# Substitutions in a minibinder against Zymomonas RPN8/RPN11

The target was the proteasome lid subunit RPN8/RPN11 from Zymomonas.

Target sequence: MTFTNGIPPSDKEGKKLFVSPSFLEKILKASHSSPDKEICGLLIGKRESVIEIMPMQNKAAYPERFFEISAADLIKSHRRVRQRQLSIIGHYHSHPSGSCRPSPRDAALAHEGQYWIIAASNKIEGWYAGKNGTVEGIFHPCRLVVE

Starting binder sequence: SEEELREQIVEATMYLMHVLLKLDRGNMDLEEVKAALKNGEGDREENIRFLKEIIKNLPKDRKDLKKVLEWLMKNDPELGMTPEDAQEYVDEQN

Co-folded model of the target and the binder:
């Protein structure tokens, strides 16, 4: 199974994220197993490389449209991965609506420097939160480099 | 309202992720974080101390998130904090 974000390379300002095909397969399988509710999890890595994914329980009251990762899970995960010199570099979630495009609500939650992976239907796309993003002002398309 | 509080919790949690990344990249006072984690009195006390260090380093324009994080420490049993411990922490910040 070959995964790409479907976004052609931009100029030298394009963002990329290295991620194992097995991680993308796990995210897509979780999304398919939950067609009516958002799934979510953490991207664990260093710089622009995902070393591990950590599925998280979506704590949202209305998971059909929202995701929520608890502060307790976030803190516990950070303490664990810090011992391995790794960081929480972003998160992933799914859109039961079928669109991998970040919404205005996603933009309200976004902070500079984080990677976002969004799965929907049979598609999976990467985004990077940064100034002057082409989507919602804060998201830049991010090429998922599968090697 | 309950819905507003839920949204603020999600916002605070996403901001917490941002702060943790800044700490890992060396953009925050790592020694304060290390001291809190190293000198904790167990998982519950370590979580409380870690959150206190993060709150101390919040930008001034995010005081709304400080209150939500303090509320989480007081009311989220998964953080390993009792309501009494959370109230003590809130009292110390004022």

All structures and binding effects described here were computed, and none has been tested by experiment.

## Helix 1 and the target surface beneath it

The first design carried L20N, in binder helix 1, and was predicted to weaken binding. Leucine had rested against target L74 and H78, whereas the asparagine variant could not be placed reliably on the target. A polar amide probably suited this largely nonpolar patch poorly. The starting binder remained the parent sequence.

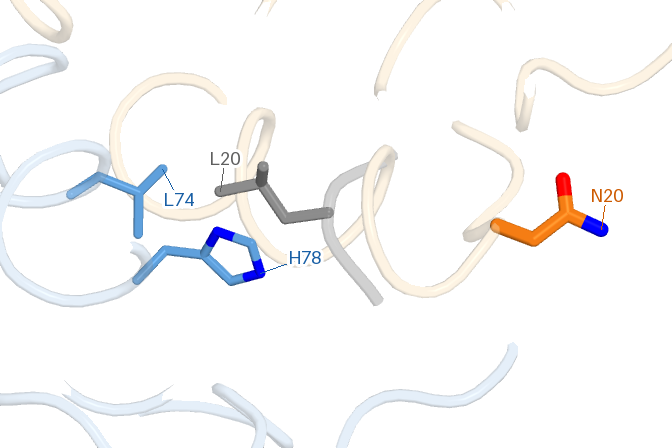
L20N overlaid on the earlier pose beside target L74 and H78, with the old side chain gray, the new one orange and target residues blue. Dashes in these pictures mark polar contacts in a single prediction; the text goes by what most predictions agree on, which may be fewer bonds.

With K22Q+L37R, both in helix 1, predicted affinity rose sharply. Position 22 made no consistent target contact before or after. Binder L37 had touched target R79 and R82, while arginine retained only R82, placing like charges together. Elsewhere, binder D43 came against target R79, and binder L16 lost target L74 and I75. These contacts did not readily explain the gain, and neither substitution could be credited alone. Both entered the parent sequence.

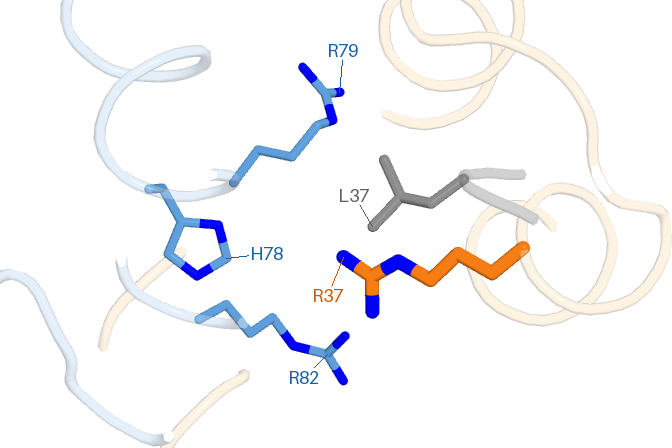
L37R with target H78, R79 and R82.

V10N, earlier in helix 1, was predicted to strengthen binding. Valine had lain against target E68 and L109. Asparagine kept the E68 contact and formed a hydrogen bond to the backbone of target F67, suggesting that a small polar side chain could make use of an accessible backbone group here. The substitution was carried forward.

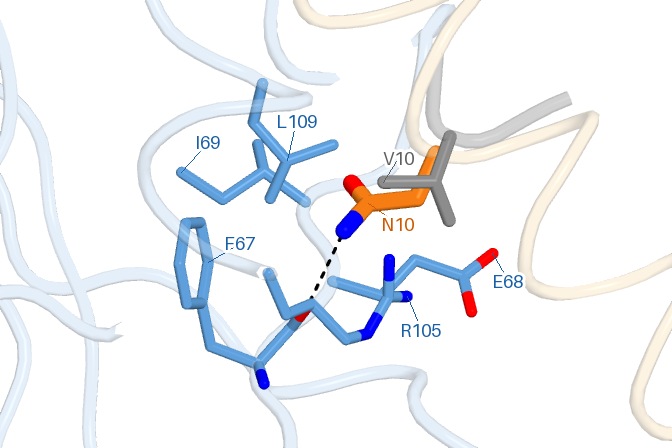
V10N among target F67, E68, I69, R105 and L109.

## The periphery of the interface

E3F+D76Y was strongly disfavored by the calculation. Near the start of helix 1, phenylalanine settled against target Y62 and F66, which glutamate had only grazed. In a binder loop, position 76 traded a marginal contact with target A72 for equally marginal ones with H78 and R82. Among other changes, binder M17 lost target Q114 and binder D43 lost target R79. Added aromatic packing was thus no guarantee of improvement, although the cost could not be assigned to either substitution. Both were dropped.

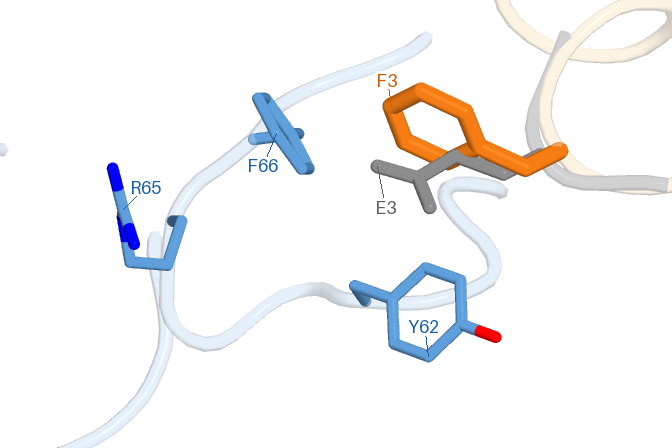
E3F beside target Y62, R65 and F66.

The next design, N57G in helix 2, was predicted to impair binding severely and was discarded. Neither residue had a stable target contact, and the return of binder L16 to target L74 and I75 offered no explanation. Glycine makes a backbone more flexible and may have destabilized the helix.

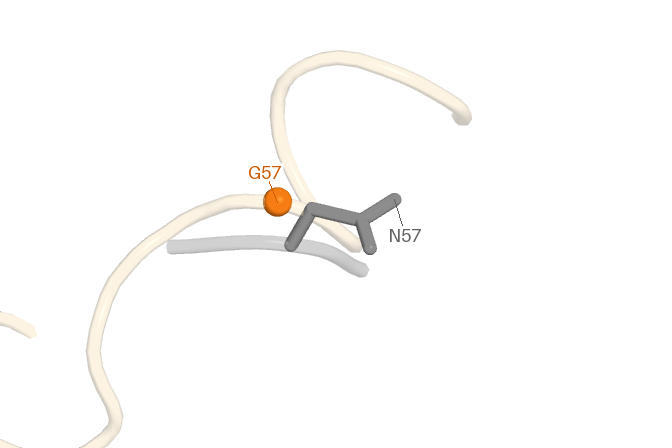
N57G, with no target residue near enough to be shown.

For M28E, in helix 1, the predicted effect was positive. Methionine had lacked a regular partner, but glutamate lay against target K46 and formed a salt bridge with R47. Matching this basic patch with an acid plausibly supplied the gain. Binder H18 also gained a hydrogen bond to the target E112 backbone, and binder L16 regained target L74 and I75. Losses included the hydrogen bond from binder N10 to target F67 and the contact of binder L20 with target L74. M28E joined the parent sequence.

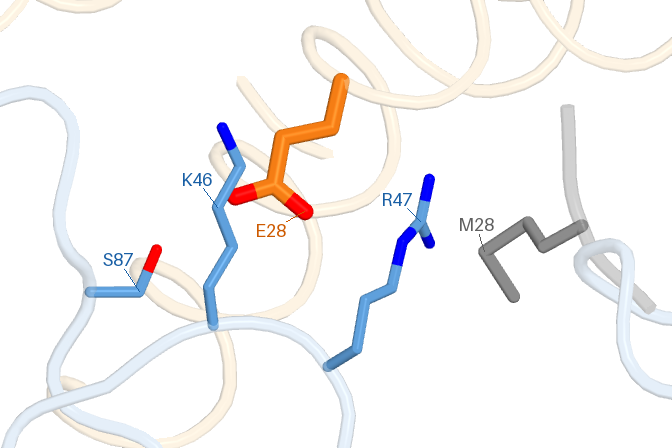
M28E near target K46, R47 and S87, with the old binder overlaid on the new pose.

## Helices 3 and 1 across the binding face

Y89R, in helix 3, made predicted affinity fall steeply. Tyrosine had packed against target I75 and R79 while hydrogen bonding to H78. Arginine preserved a hydrogen bond to H78, but gave up the packing and brought a positive charge near R79. The bond alone appeared insufficient, and tyrosine was retained.

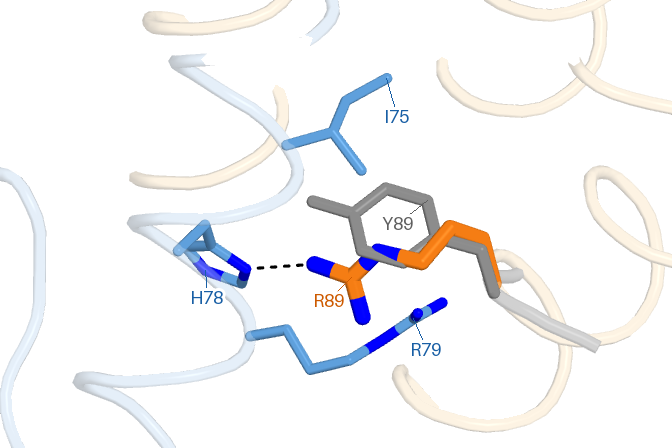
Y89R with target I75, H78 and R79.

Q22H, in helix 1, left predicted affinity essentially unchanged. Glutamine had brushed target E112, and histidine brushed target N5 instead. Neither seemed engaged enough to matter, and the parent sequence kept Q22.

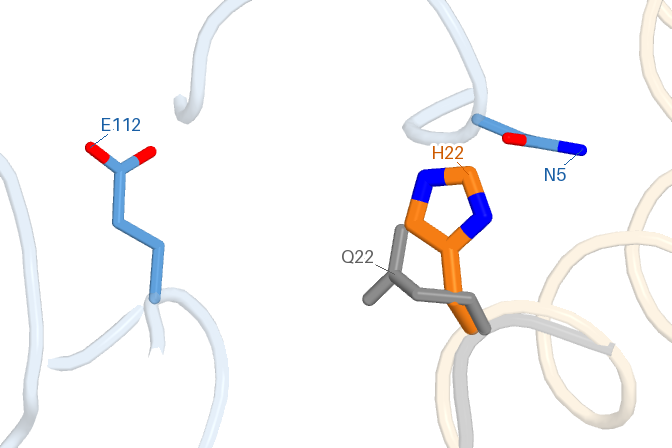
Q22H near target N5 and E112.

The calculation was indifferent to M17N+L69I. In helix 1, methionine had contacted target L74 and I88; asparagine kept L74 and hydrogen bonded to target Q114. Position 69, in helix 2, only skimmed target I75 with either side chain. Binder M14, F50 and L79 lost their respective contacts with target F67, F3 and A72. The new hydrogen bond may have offset lost packing, but the two substitutions were not separated. Neither was kept.

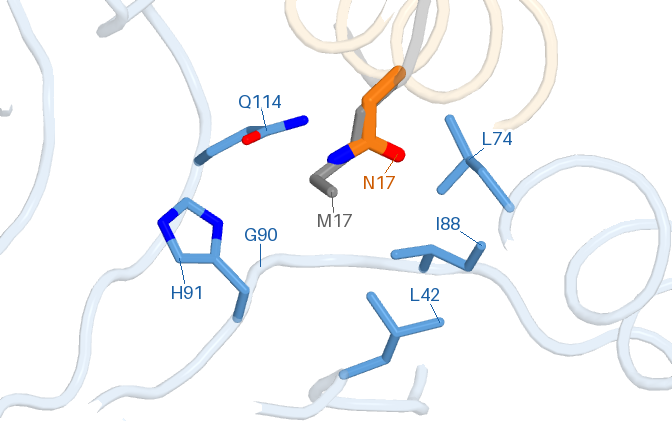
M17N among target L42, L74, I88, G90, H91 and Q114.

Q93N, at the end of helix 3, had no appreciable predicted effect and was not adopted. The shorter amide still hydrogen bonded to target R82 but no longer packed against it, which suggested that this packing contributed little.

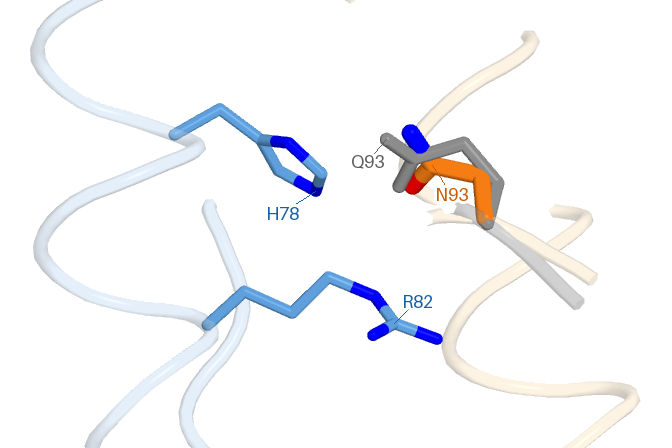
Q93N beside target H78 and R82.

Predicted binding also held level with M14L, in helix 1. Methionine had reached target F67 and L109, whereas leucine reached only L109, and binder M17 picked up target G90. Either hydrophobic side chain seemed adequate, and M14 stayed.

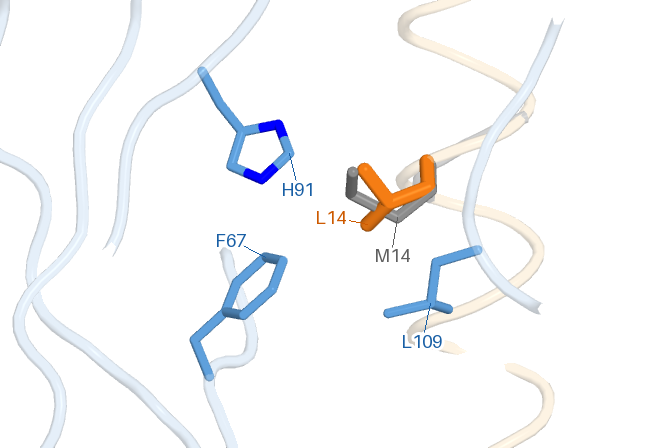
M14L with target F67, H91 and L109.

## Near the target's N-terminus

E46K, in helix 2, was neither favored nor disfavored. Glutamate had made glancing contact with target M1 and F3, and lysine found no lasting partner. Binder F50 also lost target F3. The charge reversal was probably tolerated because E46 had no salt bridge to the target in the parent sequence, which was left as it was.

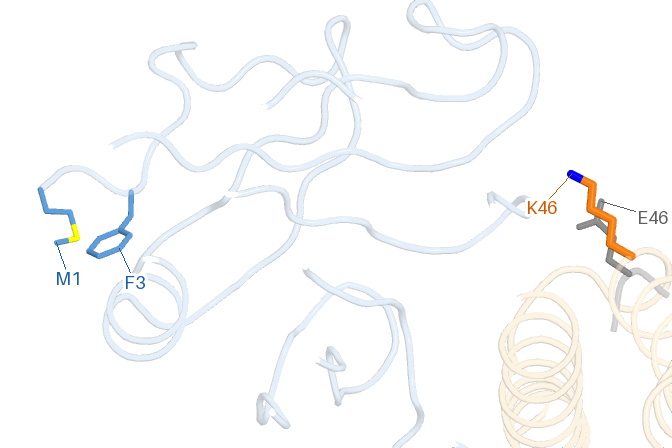
E46K near target M1 and F3.

With R25M, in helix 1, predicted affinity stayed about the same. Arginine had donated a hydrogen bond to the backbone of target G113, while methionine made no persistent contact. That bond apparently added little, perhaps because water can satisfy the same groups. R25 was retained.

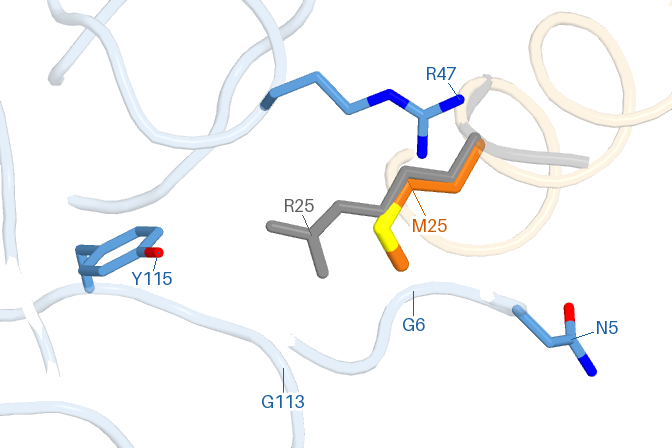
R25M among target N5, G6, R47, G113 and Y115.

## Aromatic side chains at the interface

Y89F, in helix 3, was predicted to weaken binding greatly and was rejected. Removing only the hydroxyl eliminated the hydrogen bond to target H78, and the ring no longer held against I75 and R79. The binder shifted, gaining some contacts along helix 1 but separating its E28 from target K46 and R47. Together with Y89R, this suggested that the position needed both the ring and its hydrogen-bonding group.

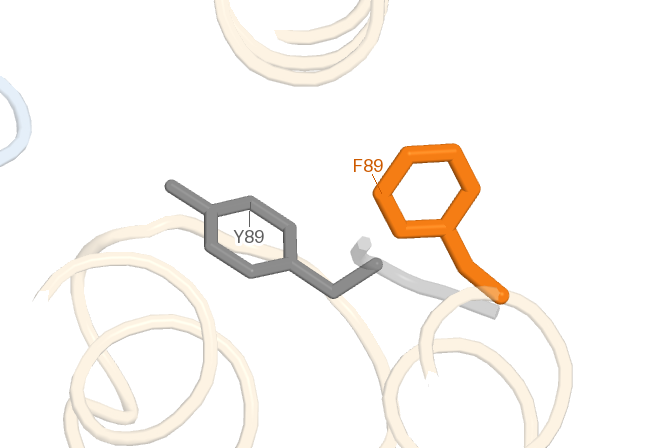
Y89F with the old binder overlaid on the new pose and no target residue near enough to be shown.

For H18Y, in helix 1, the predicted effect was neutral. Both rings lay against target H111, but only histidine hydrogen bonded to the target E112 backbone. Ring packing may have been sufficient here. The substitution was not carried forward.

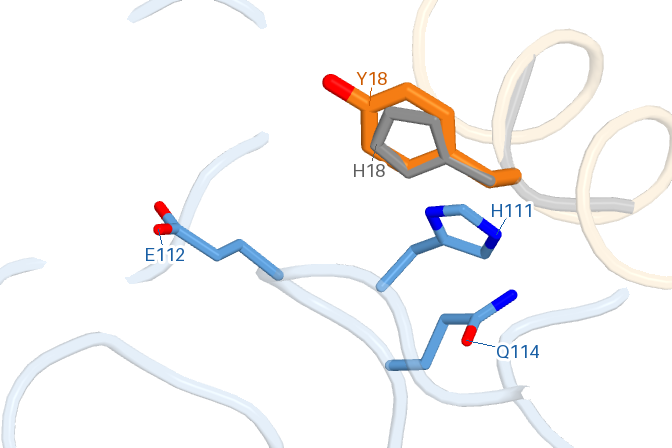
H18Y beside target H111, E112 and Q114.

## The interface as a whole

The best design carried V10N+K22Q+M28E+L37R. It was predicted to bind far more strongly than the starting binder, with a confidently modeled interface.

Final binder sequence: SEEELREQINEATMYLMHVLLQLDRGNEDLEEVKAARKNGEGDREENIRFLKEIIKNLPKDRKDLKKVLEWLMKNDPELGMTPEDAQEYVDEQN

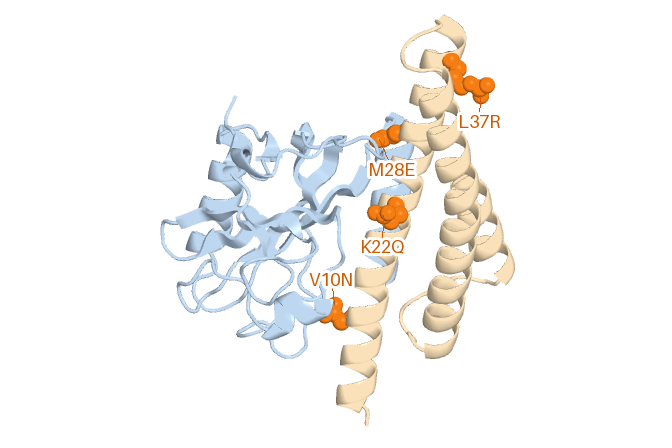
The final complex, with the target pale blue, the binder pale orange and the side chains changed from the start as orange spheres.

The predictions favored a largely hydrophobic face on helix 1, where binder M14, L16, M17, L20 and L21 met target residues including F67, L74, I75, H78 and I89. The clearest preferences were for leucine over asparagine at binder position 20 and for tyrosine at 89, which combined packing with a hydrogen bond to target H78.

Around this face, the calculations favored a small amide at binder position 10 and an acid at 28, which joined binder D29 and E32 around target R47. Binder R6, D24 and E92 made polar contacts with target E68, H78 and R79, respectively, but were never varied. Binder Q22 and R37 were favored as a pair, for unclear reasons.

The substitutions tried at binder positions 14, 18, 25, 46 and 93 were tolerated, as were Q22H and M17N+L69I. The predictions argued against asparagine at 20, arginine or phenylalanine at 89, the E3F+D76Y pair, and glycine at helical position 57, even though it lay away from the target.